The target was a CdiI immunity protein domain-containing protein from Moraxella, possibly a single domain of it. Its site was a helical face, charged at one end and more aromatic at the other, bordered by a loop of acidic and nonpolar residues.

Target sequence: MKKISRNHLEKLYDLETILSYLNPDIISDDVYDKLVHLSFDDYDRIIDIAYANHFESLDDINKNAFKKIINQSLNELSDEDIDYIFQSTTYFPMENSENHQFVKNLLLTIKDRFDWI

The starting design, a 69-residue minibinder: SEEYERFVERILEKIRELVKEEGLEGNPKMQRFLARIKRRSPSQDEETFEVEAERRIENFFYVYRRQNQ

Co-folded model of the target and the binder:
């Protein structure tokens, strides 16, 4: 069995910080209730509910940290790496898409929406 | 192995101390989260378990504070 390096694990769990905003075991009941009824391909609405208020309130240091995590995830993590995170955790929304494809689309939509280059 | 299980228990105790410091010992979401960490099948790789457990709890605290206060 291939051992994952500490550095690679850290990159995976950097991504998990972003995905934790969609974790039903962590998020508030209000956020849960809004997400559970949402169409699974409406990335802008998912972002409005789960991310927008938090991201808009971030200072520059924390904004840059999230920008780095998103770019790192898109550029350095494989589809298999992204799918690995889902082995232990379930995130909204859960229908009919490959987990890695949902994550990539979500991250790209965040970048576009907030102009995070 | 016994050595691995003792290592796992040391990490879980560290996590329980962090949970106490956050004031979340009685929190139902925290208790469900901790149960998931405890029930994880051992990989028998101590470094992997340690990094994953510590990062998962760190991410819980970070997001929970921003969404439940």
């Amino acid at each position: 069995m291939k051992k994952i390096s500490r550095n690679h694990l850290e990159k995976l769990y950097d991504l998990e910080t972003i995905l934790s905003y969609l974790n039903p075991d962590i998020i508030s009941d209000d956020v849960y209730d809004k997400l559970v009824h949402l169409s699974f391909d409406d990335y802008d609405r998912i972002i409005d509910i789960a991310y927008a208020n938090h991201f808009e309130s971030l200072d520059d240091i924390n904004k840059n940290a999230f920008k780095k995590i998103i770019n790192q995830s898109l550029n350095e993590l494989s589809d298999e790496d992204i799918d690995y995170i889902f082995q232990s955790t379930t995130y909204f929304p859960m229908e009919n898409s490959e987990n890695h494809q949902f994550v990539k689309n979500l991250l790209l939509t965040i970048k576009d929406r907030f102009d995070w280059i | 192995s016994e050595e691995y299980e003792r290592f796992v228990e040391r990490i879980l105790e560290k996590i329980r101390e962090l949970v106490k410091e956050e004031g979340l010992e009685g929190n139902p979401k925290m208790q469900r989260f901790l149960a998931r960490i405890k029930r994880r099948s051992p990989s028998q790789d101590e470094e992997t378990f340690e990094v994953e457990a510590e990062r998962r709890i760190e991410n819980f605290f970070y997001v929970y504070r921003r969404q439940n206060q």

The binder's third helix lay along the target from Arg6 to Tyr21, crossing Tyr13, while its second helix reached the target loop around Asp25 and Ile26. All structures and shifts in binding described here were computed, and none was measured. Each mutant was made from the best binder so far, the incumbent, and compared with it.

The first mutant changed Glu52 to Ile and Phe60 to His in the third helix, and computed binding fell sharply. Ile52 still lay against target Tyr13 but could not keep glutamate's hydrogen bond to Tyr84, while His60 offered target Ile26 a more polar ring. Either change could have been responsible.

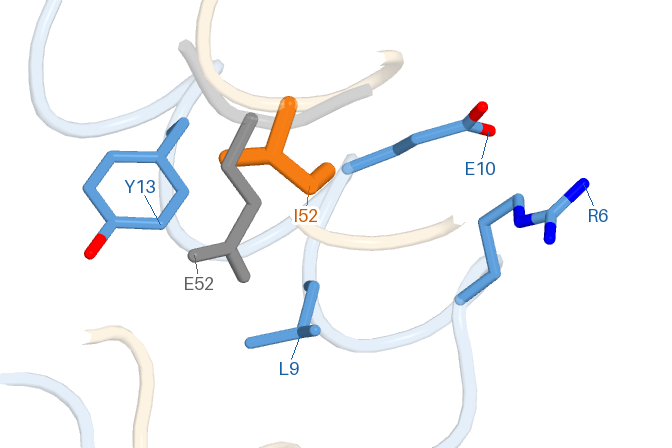
Glu52 to Ile near target Leu9, Glu10 and Tyr13, with the old binder laid onto the new pose, the old side chain gray, the new one orange and target residues blue. These views use one predicted model apiece and draw its polar contacts as dashes; the discussion ignores those that don't recur across predictions.

Changing Asp45 to Arg and Arg55 to His was predicted to be very harmful. Asp45, in a binder loop, had paired with target Lys3, and Arg55, in the third helix, with target Glu10 and Asp14. The mutant could not be placed reliably, plausibly because one charge was reversed and the other largely removed.

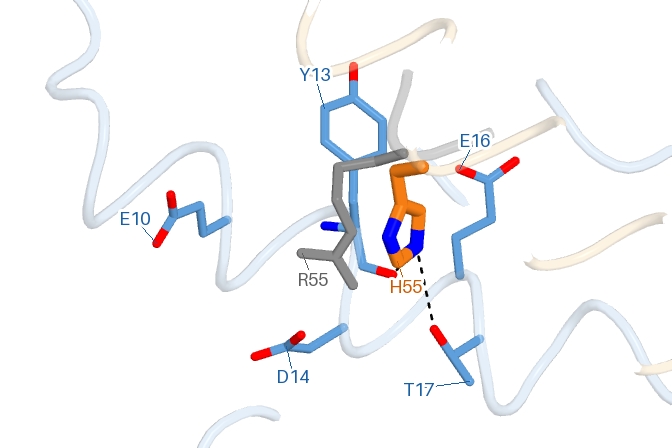
Arg55 to His, with target Glu10, Tyr13 and Asp14.

With Lys29 to Leu, Asp45 to Met, Glu47 to Lys and Phe60 to Gln, predicted affinity decreased steeply. No dependable pose emerged. The original side chains had formed salt bridges to target Asp29, Lys3 and Arg6 and covered Ile26, so both charge pairing and nonpolar contact may have suffered.

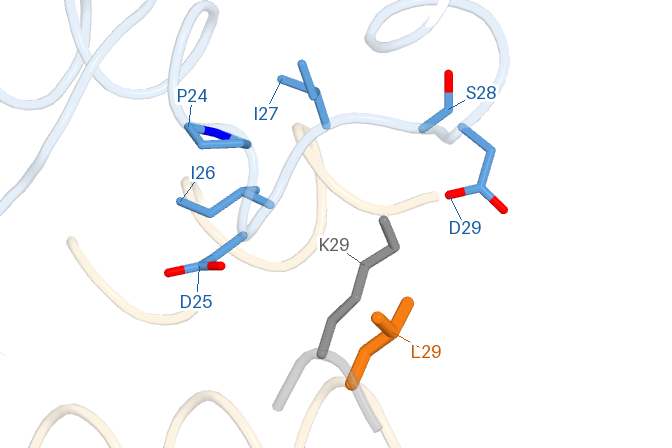
Lys29 to Leu, overlaid on the earlier pose beside target Asp25, Ile27 and Asp29.

A mutant bearing Glu47 to Phe and Phe60 to Pro underperformed badly in silico. Its placement was uncertain, but phenylalanine could not replace the attraction of Glu47 to target Lys3 and Arg6, and proline probably disturbed the third helix where it met target Ile26.

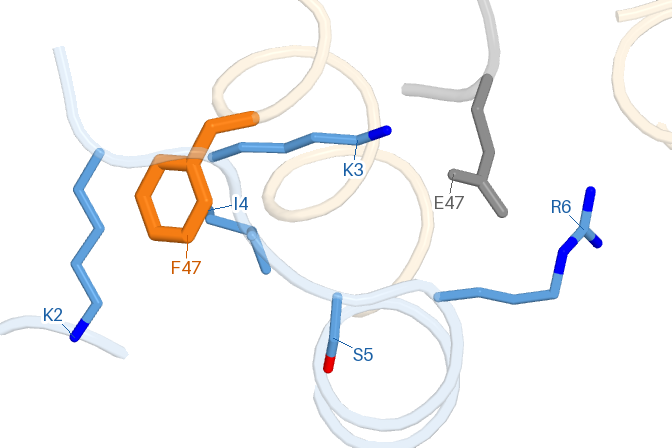
Glu47 to Phe, overlaid on the earlier pose near target Lys3 and Arg6.

Lys14 to Glu with Arg66 to Ala left computed binding about level, and neither was kept. Position 14, in the first helix, made no lasting contact in either form. Late in the third helix, Ala66 rested against target His54, which the arginine had only grazed, so the long side chain seemed dispensable.

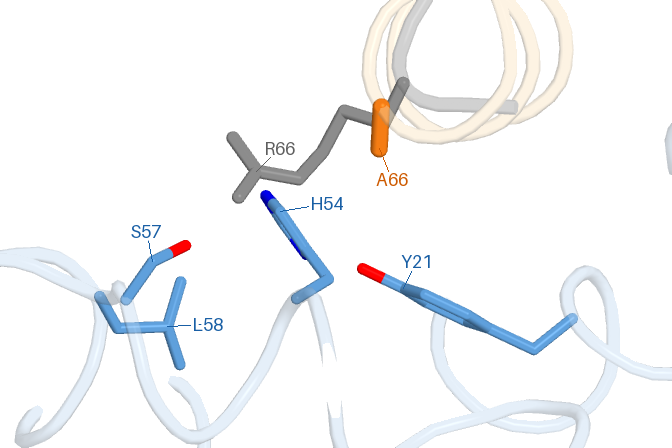
Arg66 to Ala, with target Tyr21 and His54.

Pairing Tyr62 to Leu with Arg66 to Ala was predicted to be harmless, though no advance, and the starting design stayed. Leu62 kept tyrosine's contact with target Phe66 but not with Tyr21, and Ala66 again met target His54. Smaller side chains appeared to be tolerated at this end.

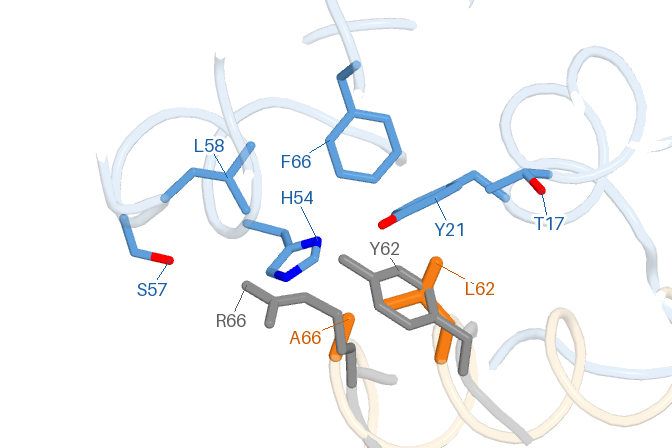
Tyr62 to Leu and Arg66 to Ala among target Tyr21, His54 and Phe66.

When Glu54 was changed to Arg and Gln67 to Glu, predicted affinity increased, and the mutant became the incumbent. Binder Glu54 had lacked a steady partner, whereas arginine formed a salt bridge with target Glu10, despite the like charge of target Arg6 nearby. Glu67 stayed against target Ile27 and added a hydrogen bond to His54. Either new polar contact from the third helix may have helped.

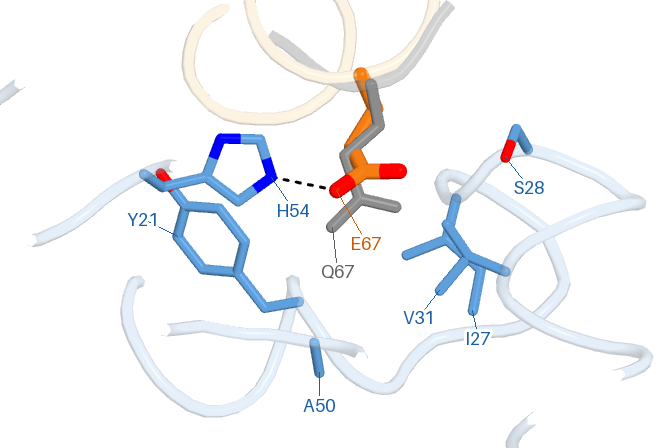
Gln67 to Glu, with target Ile27, Ser28 and His54.

Glu52 to Asp, Arg55 to Met, Arg56 to Met and Val63 to Lys together sent computed binding far down. No trustworthy pose was found. The first three positions had surrounded target Tyr13, and methionine could not reproduce the salt bridges of Arg55. Lysine also put a charge where valine had nestled among target Ser20, Tyr21 and Ile26.

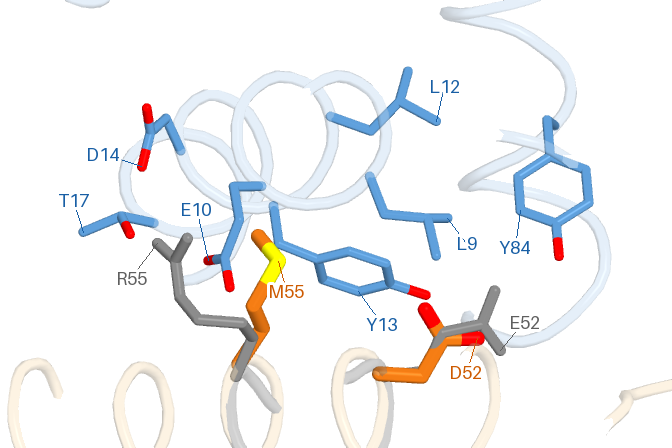
Arg55 to Met and Glu52 to Asp, overlaid on the earlier pose by target Glu10, Tyr13, Asp14 and Tyr84.

The modelled interface deteriorated with Arg36 to Lys and Asn59 to Asp. Lys36, in the second helix, preserved the salt bridge to target Asp25. Asp59, midway along the third, held target Thr17 and gained Ser20, but gave up hydrogen bonds to Glu16 and the Tyr13 backbone. The loss of asparagine's amide donor was a likely cost.

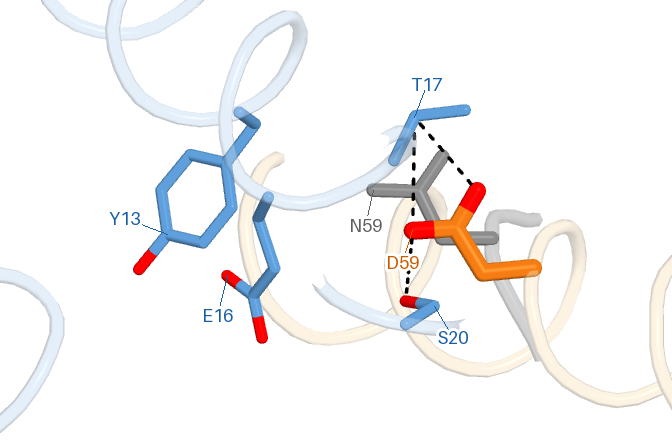
Asn59 to Asp, with target Tyr13, Glu16, Thr17 and Ser20.

Combined with Tyr62 to Leu, Asn59 to Asp lowered predicted affinity. Aspartate made the same exchange of hydrogen bonds and sat near the like charge of target Glu16. Leu62 touched target Tyr21 in place of Thr17 and Phe66. Suspicion fell on the aspartate, which this mutant shared with the previous one.

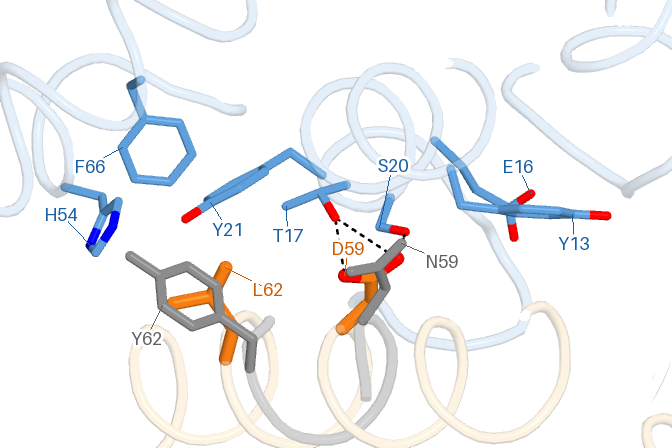
Asn59 to Asp and Tyr62 to Leu near target Glu16, Thr17, Tyr21 and Phe66.

The set Phe33 to Ile, Arg55 to Ala, Arg66 to Lys and Glu67 to Ala was predicted to be strongly harmful. Ala55 still touched target Tyr13 but lost the salt bridges to Glu10 and Asp14, and Ala67 could not hydrogen-bond to target His54. New packing by Ile33 on target Asp25 and by Lys66 on His54 apparently did not compensate.

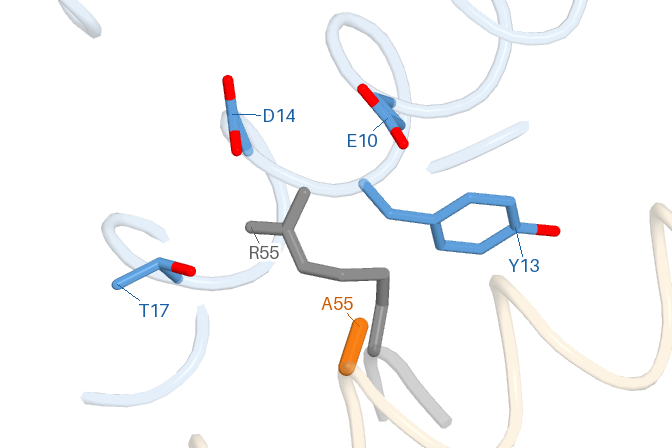
Arg55 to Ala, with target Glu10, Tyr13 and Asp14.

Glu47 to Leu with Arg56 to Lys made little difference to predicted affinity, and the incumbent stood. Leu47 gave up salt bridges to target Lys3 and Arg6 but lay against Arg6 and Leu9. Lys56 remained on target Tyr13 and paired with Glu16. Gains and losses may have cancelled.

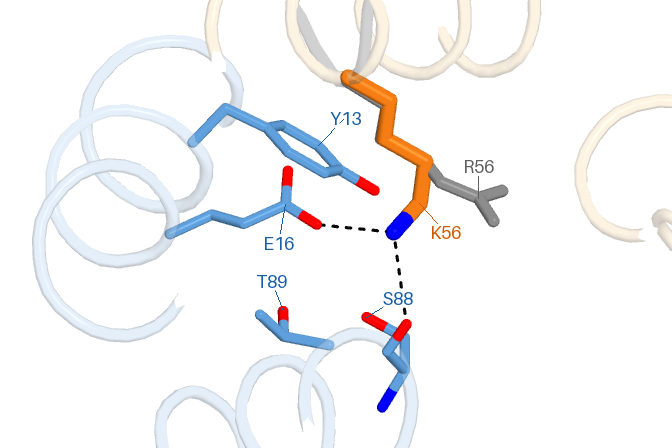
Arg56 to Lys beside target Tyr13 and Glu16.

On changing Asp45 to Tyr and Val51 to Trp, the modelled interface deteriorated severely. Tyr45 lost the pairing with target Lys3. Trp51 spread beyond valine's footprint on target Arg6 and Leu9 to Glu10 and Tyr13, while binder Glu47 and Glu50 lost their salt bridges to Arg6. The bulky ring may have displaced this end of the helix.

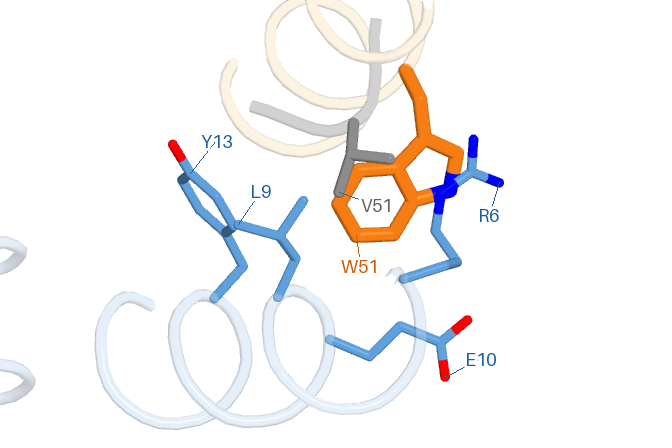
Val51 to Trp, with target Arg6, Leu9, Glu10 and Tyr13.

Arg36 to Leu with Glu52 to Val brought a large drop in computed binding. Leu36 abandoned the salt bridge to target Asp25 for contact with Ser88 and Thr89, and Val52 touched target Leu9 and Tyr13 but no longer Tyr84. Nonpolar packing seemed a poor substitute for the charged groups.

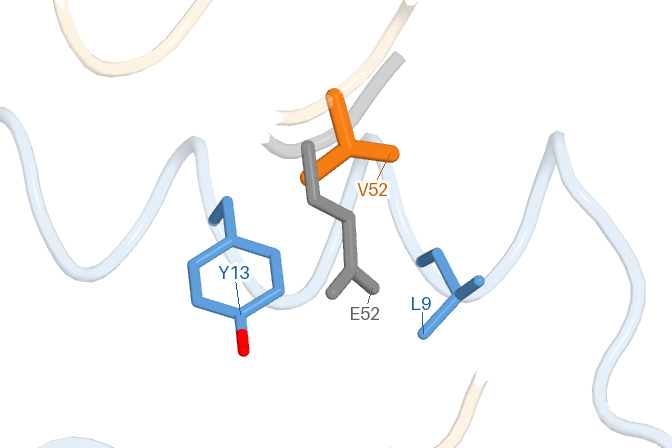
Glu52 to Val near target Leu9 and Tyr13, with the old binder laid onto the new pose.

The mutant with Arg36 to Lys and Glu52 to Asp greatly underperformed in silico. Both charges were conserved, and Lys36 still paired with target Asp25. The shorter Asp52 hydrogen-bonded to target Tyr13 instead of Tyr84, and binder Glu47 lost its salt bridges. This suggested that charge alone was insufficient at position 52 and that reach mattered.

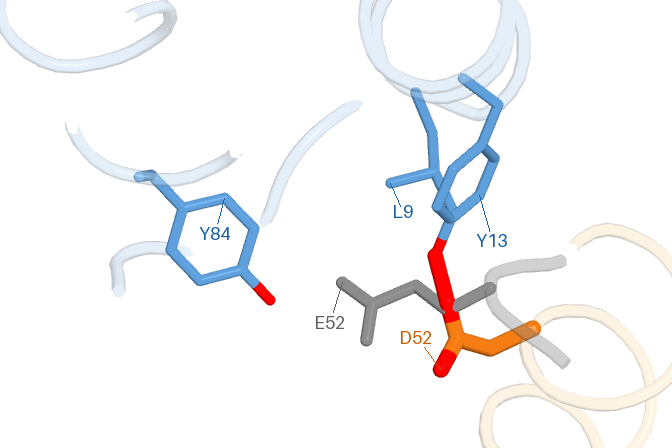
Glu52 to Asp, with target Leu9, Tyr13 and Tyr84.

After Glu52 to Trp and Arg56 to His, predicted affinity decreased by a wide margin. Trp52 retained only the contact with target Tyr13, while His56 left that ring to hydrogen-bond with target Glu16. A large aromatic group appeared to be no replacement for glutamate, though the histidine may have contributed.

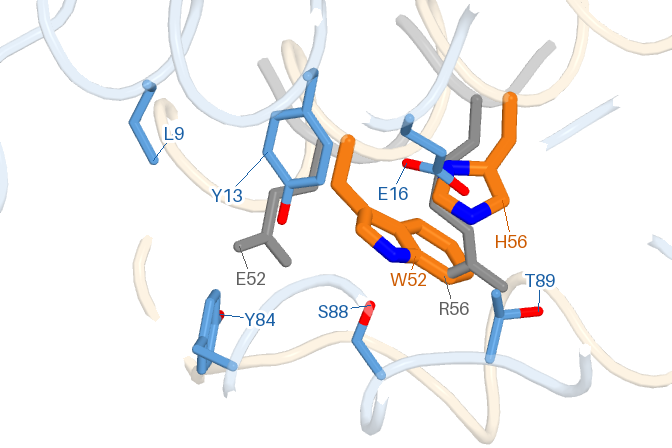
Arg56 to His and Glu52 to Trp around target Tyr13, Glu16 and Tyr84.

Lys29 to Tyr, Glu47 to Lys, Thr48 to Leu and Val63 to Ile were jointly predicted to be highly harmful. The mutant found no convincing position. Tyrosine removed the charge with which the second helix had held target Asp29, and Lys47 would have faced the positive target residues Lys3 and Arg6. The effect of extra bulk at binder positions 48 and 63 could not be separated.

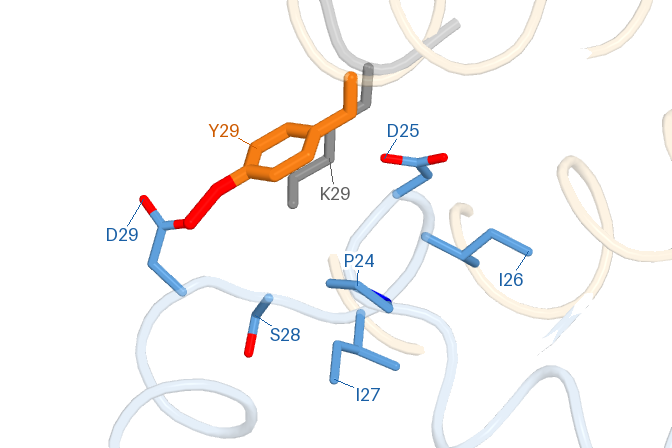
Lys29 to Tyr, with target Pro24, Asp25, Ile27 and Asp29.

With Phe33 to Met, Arg36 to Lys, Tyr62 to Leu and Arg66 to Ala, computed binding went up, and all four changes entered the incumbent. Flexible Met33, in the second helix, settled on target Ile26, which phenylalanine had only brushed. Lys36 kept target Asp25, Leu62 made only glancing contacts, and Ala66 met target His54. Binder Arg55 and Arg56 gained polar contacts with target Thr17 and Glu16, respectively. Methionine was the only change not seen before, but its effect was not isolated.

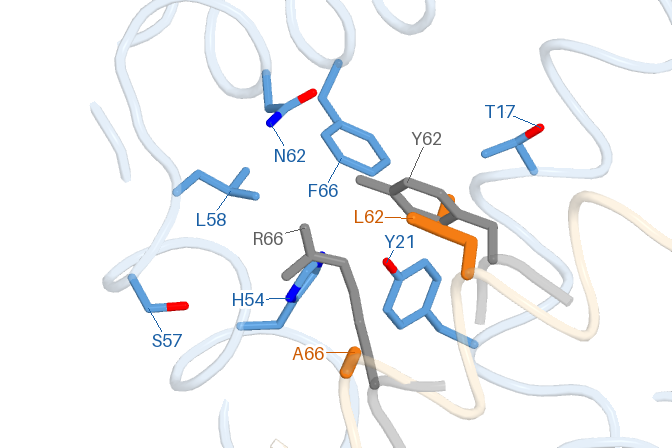
Tyr62 to Leu and Arg66 to Ala, with target Thr17, Tyr21, His54 and Phe66.

A mutant carrying Gln44 to Leu and Asn59 to Asp outperformed that incumbent in silico and replaced it. Leu44, in the binder loop, just reached target Tyr84, where glutamine had had no steady partner. Asp59 hydrogen-bonded to target Thr17 and Ser20, though still close to the negative Glu16. In this background Asn59 had been bonded only to Thr17, so aspartate perhaps had less to forfeit than before. A contribution from Leu44 could not be excluded.

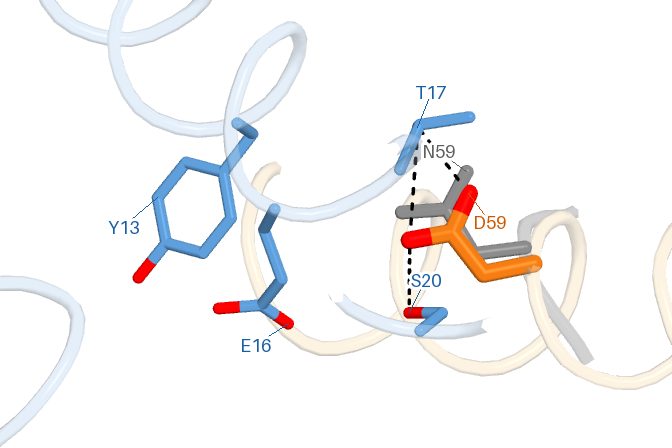
Asn59 to Asp beside target Glu16, Thr17 and Ser20.

This mutant was the best overall, with predicted binding far above that of the start. It carried Phe33 to Met, Arg36 to Lys, Gln44 to Leu, Glu54 to Arg, Asn59 to Asp, Tyr62 to Leu, Arg66 to Ala and Gln67 to Glu.

Final sequence: SEEYERFVERILEKIRELVKEEGLEGNPKMQRMLAKIKRRSPSLDEETFEVEARRRIEDFFLVYRAENQ

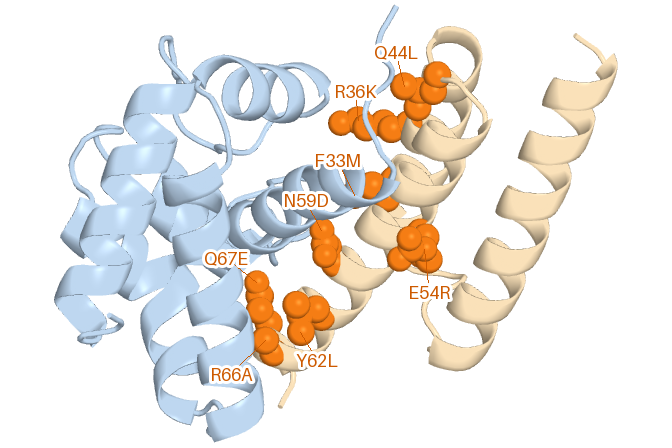
The final complex, with the target pale blue, the binder pale orange and side chains that differ from the start as orange spheres.

Because changes always came in groups, the preferences of single positions remained inferences. The predictions favored a binder helix that matched the target's charges in order: Glu47 and Glu50 opposite target Arg6, then Arg54, Arg55 and a basic residue at 56 opposite target Glu10, Asp14 and Glu16. Beside target Tyr13 they favored compact Val51 and full-length Glu52, although the latter's hydrogen bond to target Tyr84 was dispensable. Position 59 called for a small hydrogen-bonding partner for target Thr17 and Ser20, with aspartate favored only in one setting.

Around the target loop, the predictions favored positive side chains at binder positions 29 and 36 for target Asp29 and Asp25, and nonpolar ones at 33, 60 and 63 for target Ile26. Leucine and alanine sufficed at binder positions 62 and 66, and Glu67 supplied hydrogen bonds, ultimately to target Ser28. The changes to avoid were those found in the largest predicted losses: replacing Glu52 or Arg55, removing the charge of Lys29 or Asp45, placing lysine at 47 or tryptophan at 51, and putting polar or helix-breaking residues against target Ile26.